# Reshaping a minibinder against PspAA

Let's begin with an 83-residue, four-helix minibinder that lies with its second helix across the target, the PspA-associated protein PspAA from Aciditerrimonas ferrireducens. Every structure and effect on binding here is a computed, presumably reasonable guess, and none is a measurement.

Target: MIVRILGEGPYEVPDEEDRALGELDGQLEAAIEAGDQTRLDEVLGALLERVRAQGRALPADDLRPSDLVLPHEGSTVAELRALLAEGATPSGLATEP

Starting design: SMKELKEKLKEFTEELLEVLQKRQSPLHAKLYIVPIFEQLKEDAEAVREFAEELAEKAEDPDIKEIMKIIYAMAIVVEEMEAQ

A model of the two together, with the target as the first chain:
């Protein structure tokens, strides 16, 4: 399974981790929906620690699709909700000032 | 024109997001778009070459579809850079 960490890169994680990562990912999405920053911090920390510990780092330019893409450490509920609310194109690529 | 190229890029990005959401949640699809645009900004030619190769060689039709869209996006970005 390929898991990406924004600002860090892709990891190849053993398939045996699929259930544990899926459960933590469900908790991550629930924390965002609930607006619970403390819970988001806890769950994201657990996800990142597990991916780094169990995974093997891949080159940053390996753009193969993955089932899990994780925000970087310190991401906020507000940032993630804003990302979900904005259009398809990330802010800034259209060369706006 | 730059306006037309920006519209094409937006349309391909919307298509990419729709295809990604067939297999993953809106959160993960949007998070995947971020490194794609980062790599397009850094080296659109490299992204085009990667996407072309994987679109040809991948066996999974979903991966082929995703890579064809990214290839098209890279072509647009290269044209924008040539302006």
């Amino acid at each position: 399974m390929i898991v990406r960490i924004l600002g860090e890169g892709p990891y190849e994680v053993p398939d045996e981790e699929d259930r544990a990562l899926g459960e933590l990912d469900g908790q991550l999405e629930a924390a965002i929906e609930a607006g619970d920053q403390t819970r988001l911090d806890e769950v994201l920390g657990a996800l990142l620690e597990r991916v780094r510990a169990q995974g093997r780092a891949l080159p940053a330019d390996d753009l193969r699709p993955s089932d899990l893409v994780l925000p970087h450490e310190g991401s906020t509920v507000a940032e993630l909700r804003a990302l979900l609310a904005e259009g398809a194109t990330p802010s800034g690529l259209a060369t706006e000032p | 024109s730059m306006k037309e190229l920006k519209e094409k890029l937006k349309e391909f990005t919307e298509e990419l997001l729709e295809v990604l959401q067939k297999r993953q949640s809106p959160l993960h699809a949007k998070l995947y778009i971020v490194p794609i645009f980062e790599q397009l900004k850094e080296d659109a030619e490299a992204v085009r070459e990667f996407a072309e190769e994987l679109a040809e060689k991948a066996e999974d039709p979903d991966i082929k579809e995703i890579m064809k869209i990214i290839y098209a996006m890279a072509i647009v970005v290269e044209e924008m850079e040539a302006q």

On the binder's helix 2, L31 rests against target L6, V69 and L83, H28 hydrogen-bonds to target D25, and F37 meets target P90 and L93. Helix 1 leans on target A88, while helices 3 and 4 cover the target loop around L63 and P65.

All substitutions are in the binder. We compare each variant with the parent sequence, the best design so far.

## 1. S25D, K30Y, F37L

S25D, K30Y and F37L together are predicted to be strongly deleterious. No reliable pose emerges, so we reason from the old contacts. Binder S25 hydrogen-bonds to target E29, which an aspartate might repel, and tyrosine lacks the amine that binder K30 offers the target backbone.

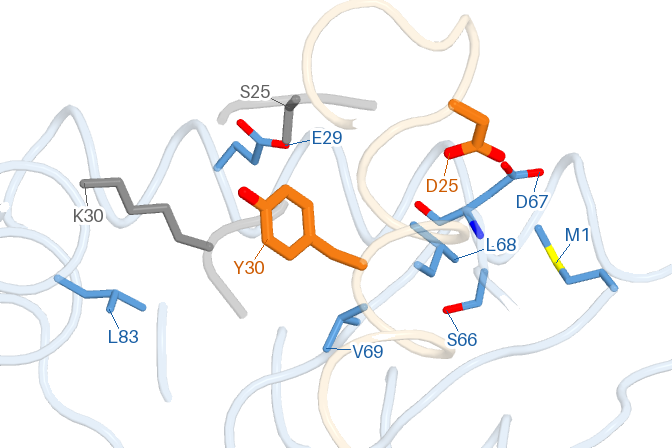
K30Y and S25D overlaid on the parent's pose near target E29, V69 and L83, with old side chains gray, new ones orange and target residues blue. Only one of the repeated predictions is pictured each time, with dashes for its possible hydrogen bonds; the description keeps to bonds found in a majority of the models.

## 2. K41Y, F50K, I66W

Next, K41Y, F50K and I66W are computed to be highly unfavorable, leaving the binder's placement uncertain. F50K puts a charge where a ring covers target D62 and L63, and I66W may crowd target P65. We cannot separate these effects.

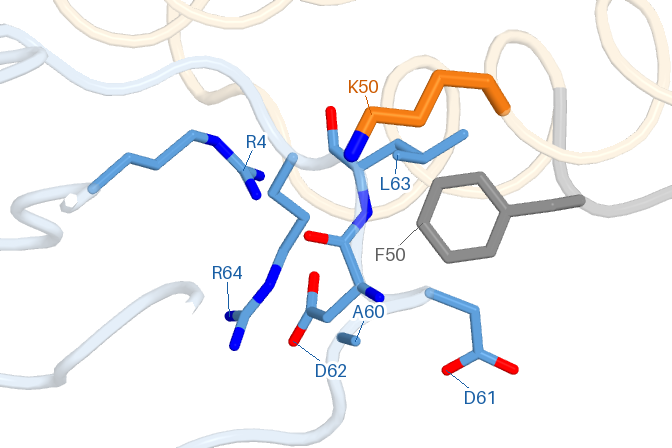
F50K overlaid on the parent's pose, beside target D62, L63 and R64.

## 3. K10N, L31H, F37I

The variant carrying K10N, L31H and F37I is predicted to be strongly deleterious, with no trustworthy docking. Binder L31 faces nonpolar target L6, V69 and L83, where a rigid, polar histidine ring plausibly fits badly.

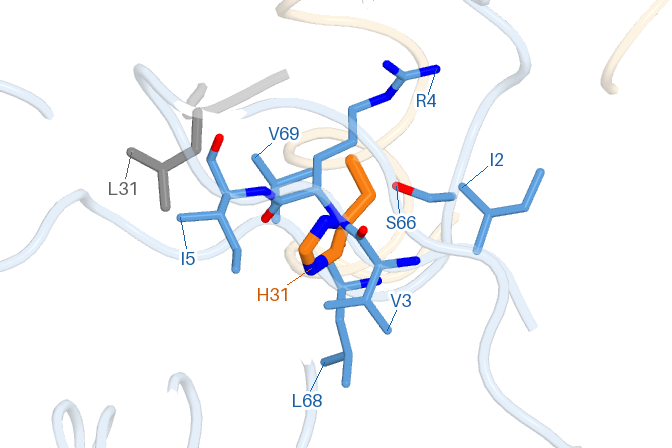
L31H overlaid on the parent's pose, near target R4, L68 and V69.

## 4. K6W, H28R, I33V

What about K6W, H28R and I33V? They are computed to be very unfavorable, and the pose is unresolved. Binder H28 hydrogen-bonds to target D25 and the backbone of target V69. Arginine complements the aspartate's charge, but may be too long for that arrangement.

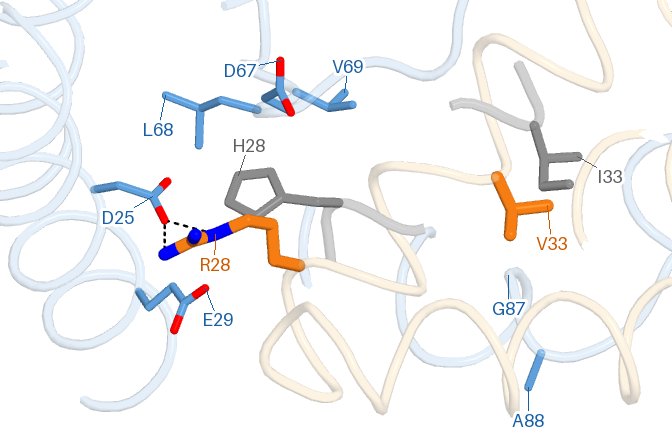
H28R and I33V with target D25, L68, V69 and A88.

## 5. K6I, P26L, L27R

Combining K6I, P26L and L27R is predicted to be severely deleterious. Without a dependable pose, we can only suspect that arginine poorly replaces binder L27, whose compact nonpolar side chain lies against target E29 and L84.

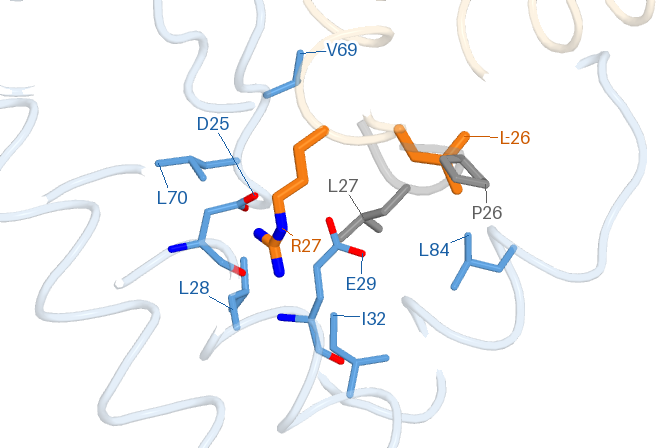
L27R and P26L overlaid on the parent's pose, near target E29, I32 and L84.

## 6. K10R, R23L, K30S

K10R, R23L and K30S are computed to be strongly unfavorable, again without a settled pose. Leucine cannot keep binder R23's salt bridge to target D67, and serine is probably too short to reach target L83 as binder K30 does.

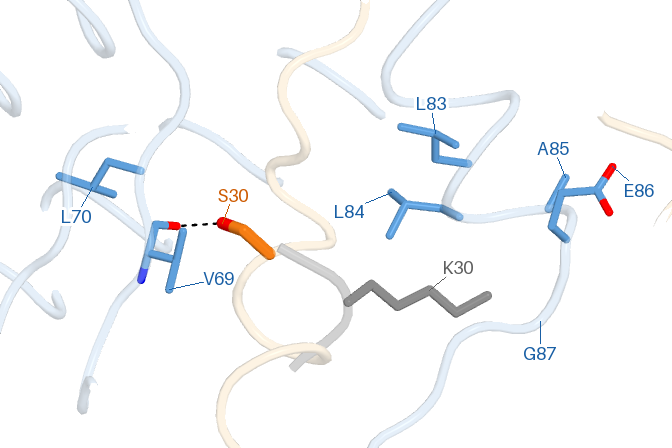
K30S beside target L83, L84 and E86.

## 7. L31K, F37Y, I66Q

Now take L31K, F37Y and I66Q, a set predicted to be strongly deleterious. The placement is unreliable, but burying a lysine among target L6, V69 and L83 is a likely cost. The starting design remains our parent sequence.

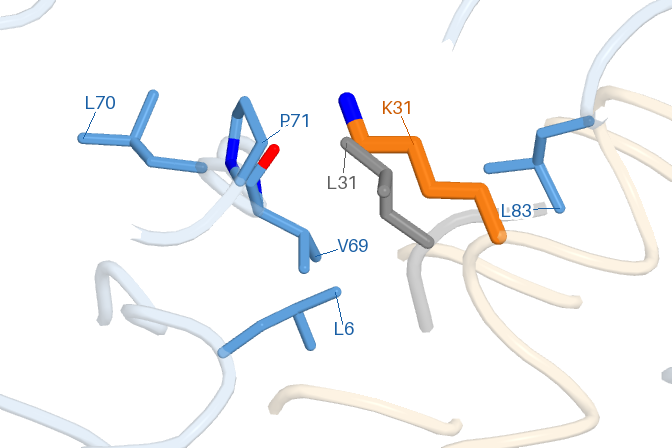
L31K overlaid on the parent's pose, among target L6, V69, P71 and L83.

## 8. Q24M, F37Y, E42K

Q24M, F37Y and E42K are predicted to be beneficial, and all enter the parent sequence. Binder Y37 retains target P90 and L93 and adds T89. Binder M24 gives up a hydrogen bond to the target S66 backbone, while position 42 has no lasting contact either way. The tyrosine's wider reach may explain the gain, and the previous variant's trouble probably lies in its other substitutions.

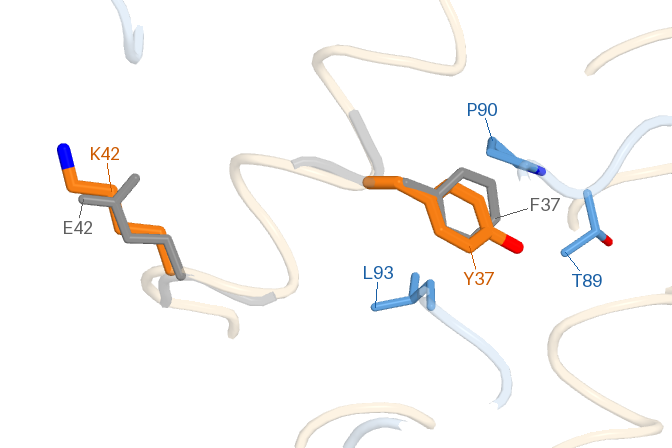
F37Y and E42K with target T89, P90 and L93.

## 9. S25P, Y32V

The pair S25P and Y32V is computed to be highly unfavorable. Proline removes the hydrogen bond to target E29. Valine touches target V69, but loses the tyrosine's hydrogen bond to the target L63 backbone and its contact with P65. Either loss could matter.

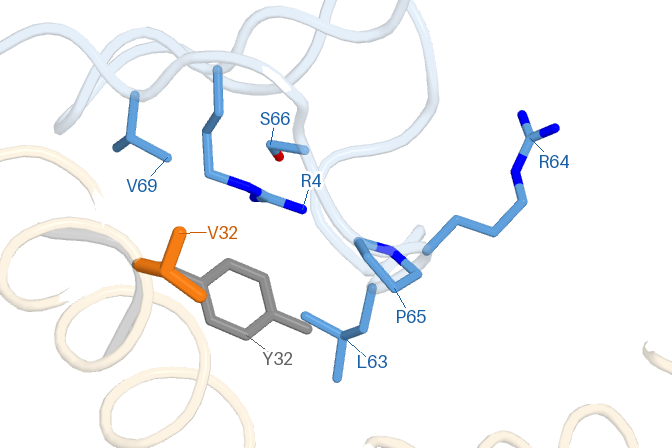
Y32V near target L63, P65 and V69.

## 10. Y37L, M67F

Y37L with M67F is predicted to be strongly deleterious. Binder L37 only grazes target T89 and L93 and lets go of P90, as does binder I33. Binder F67 still meets target P65, though neighboring binder I66 no longer does. Losing the ring at 37 is one plausible cause.

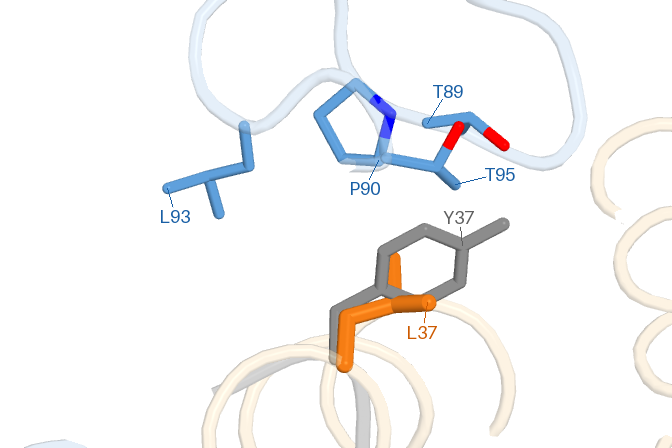
Y37L beside target T89, P90 and L93.

## 11. K10H, Y37V

K10H plus Y37V is computed to be very unfavorable. Binder position 10 merely brushes target T89 before and after, whereas V37 keeps only target L93. This points more clearly to a need for an aromatic ring spanning that loop.

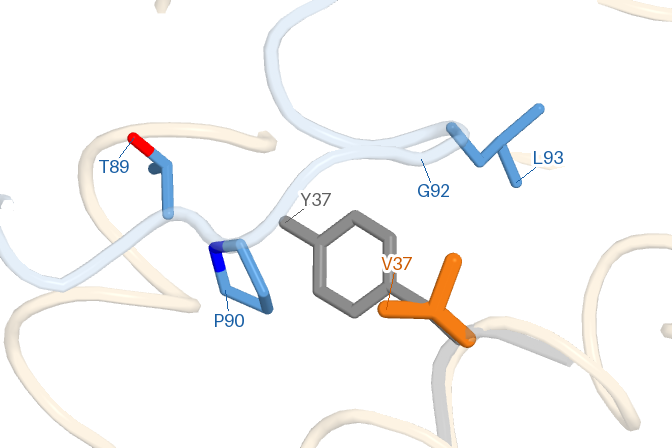
Y37V beside target T89, P90 and L93.

## 12. K6L, L9M, L27Y

Together, K6L, L9M and L27Y are predicted to be strongly deleterious. Binder Y27 actually gains contact with target I32 and L84. But look at its neighbors: binder S25 loses its hydrogen bond to target E29, and binder H28 its bond to the target V69 backbone. The bulky ring may displace them.

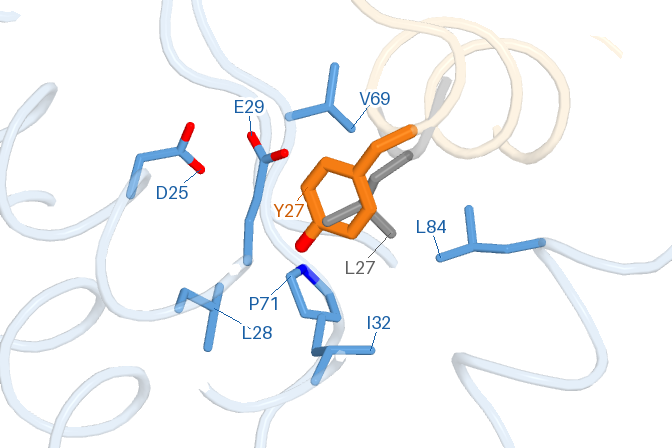
L27Y among target D25, E29, I32 and L84.

## 13. L9F, P35F

L9F and P35F are computed to be favorable, and we carry both forward. Binder F9 reaches target P97, while binder F35 keeps target R4 and L6 and takes over the L63 contact from binder I36. Binder K10 also gains a salt bridge to target E96. The larger rings probably fill available space, though neither is tested alone.

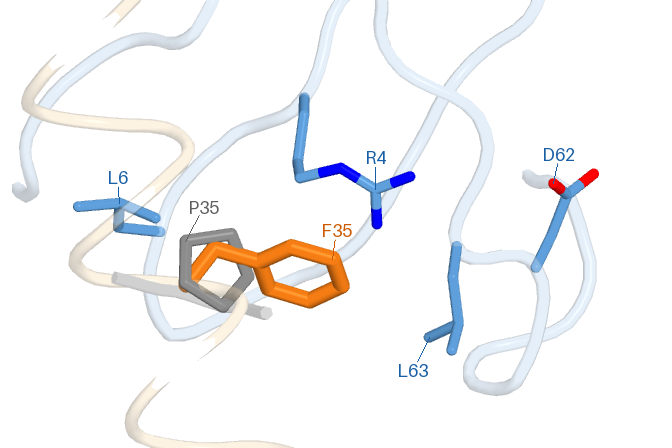
P35F with target R4, L6 and L63.

## 14. S25T, P26R, L31Q

S25T, P26R and L31Q are predicted to be neutral, so the parent sequence stays. Binder T25 preserves the hydrogen bond to target E29, and binder R26 bonds to the backbone of target L84 and E86, perhaps offsetting losses elsewhere, including that new salt bridge. Notice that binder Q31 keeps the leucine's contacts: a flexible, uncharged side chain seems tolerable here.

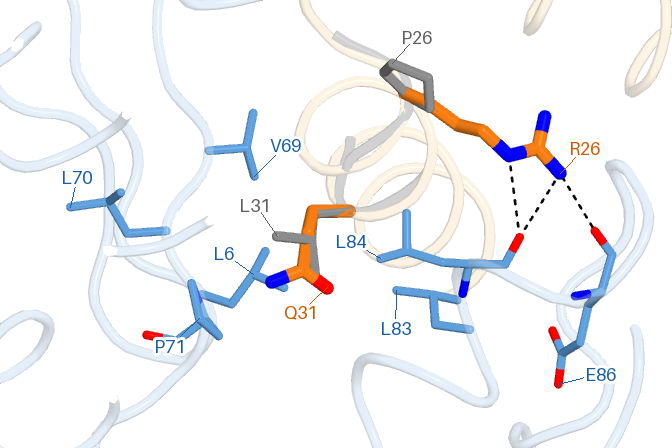
L31Q and P26R with target L6, V69, L83, L84 and E86.

## 15. V34A, L54A, A72L

The combination V34A, L54A and A72L is predicted to be beneficial and becomes the parent sequence. Binder A34 keeps only target P90, binder A54 draws back from target R64 as binder M67 meets it, and position 72 makes no stable target contact. These contacts do not explain the gain.

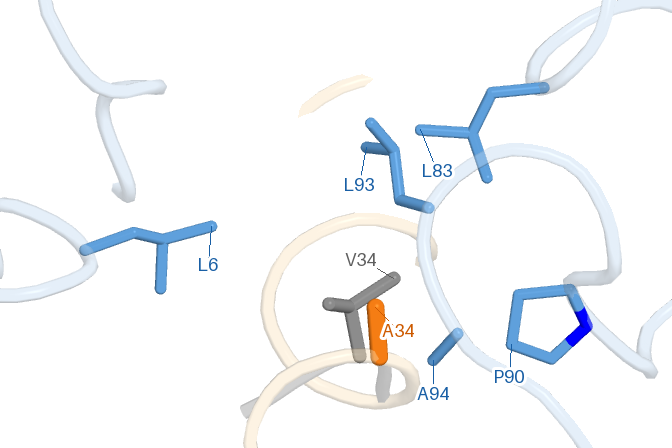
V34A near target P90, L93 and A94.

## 16. E14Y, L40S, F50I

E14Y, L40S and F50I are computed to be unfavorable. Binder Y14 loses target A88, binder S40 loses target P97, and binder I50 trades target D62 and R64 for D61 while keeping L63. Thinner packing at several sites may be responsible.

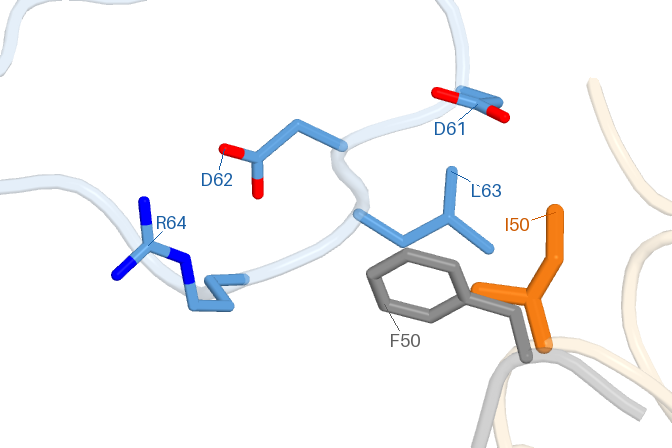
F50I beside target D61, D62, L63 and R64.

## 17. M24S, A34M, F50L

Introducing M24S, A34M and F50L is predicted to be deleterious. Binder M34 adds target L83, but binder L50 holds only target L63, which binder Q39 and V47 both release. Phenylalanine seems to support this loop better than smaller aliphatic residues.

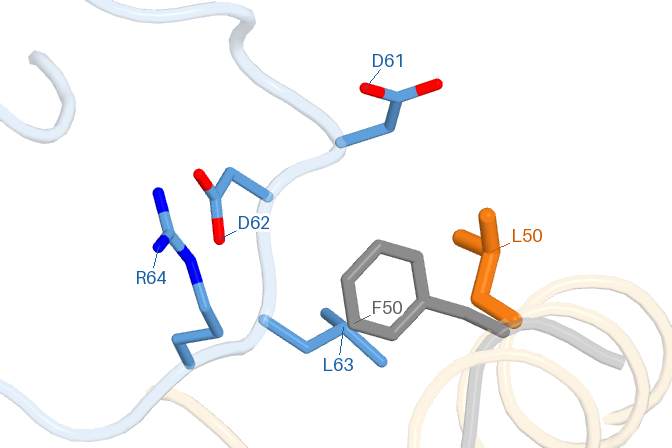
F50L beside target D62, L63 and R64.

## 18. L17S, K30M

L17S with K30M is predicted to be neutral, and neither is kept. Binder S17 leaves target A88. Binder M30 forfeits the lysine's backbone hydrogen bonds yet still lies against target L83, suggesting that a long, slender side chain matters more here than its charge.

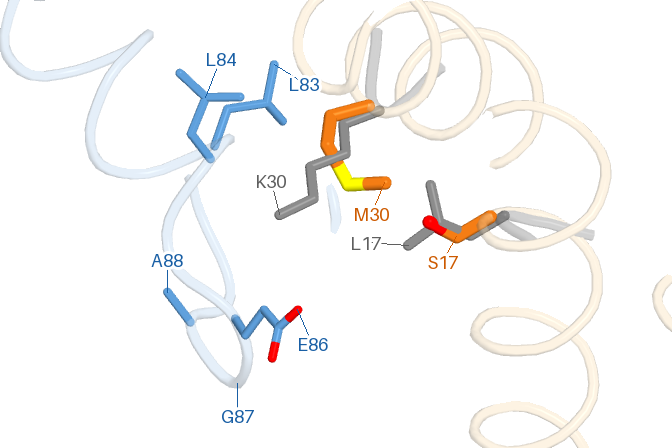
K30M and L17S with target L83, L84, E86 and A88.

## What this target wants

The best design is variant 15, carrying L9F, Q24M, V34A, P35F, F37Y, E42K, L54A and A72L. Relative to the start, these are together computed to be highly favorable, with a confidently modelled interface.

Final design: SMKELKEKFKEFTEELLEVLQKRMSPLHAKLYIAFIYEQLKKDAEAVREFAEEAAEKAEDPDIKEIMKIIYLMAIVVEEMEAQ

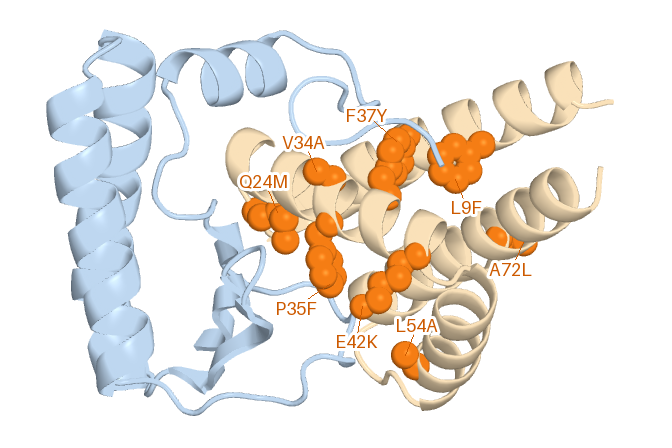
The whole final complex, with the target pale blue, the binder pale orange and side chains that differ from the start as orange spheres.

So what should you take away? Substitutions come in groups here, so each lesson is an inference. The predictions favor aromatic binder residues against the target's loops: Y37 along target T89 and P90, and Y32, F35 and F50 around target L63, with binder F9 reaching target P97. Every variant that replaces the ring at binder position 32, 37 or 50 with a non-aromatic side chain fares worse.

Near the start of helix 2, the predictions favor a closer fit. That means a small hydroxyl side chain at binder 25 for target E29, leucine at binder 27, and histidine at binder 28 for target D25 and V69. Binder 30 appears to suit lysine or methionine against target L83, and binder 31 leucine, or possibly glutamine, in the nonpolar patch of target L6, V69 and L83.

They argue against lysine or histidine in that patch, extra bulk at binder 27, and any new packing that costs binder S25 and H28 their hydrogen bonds.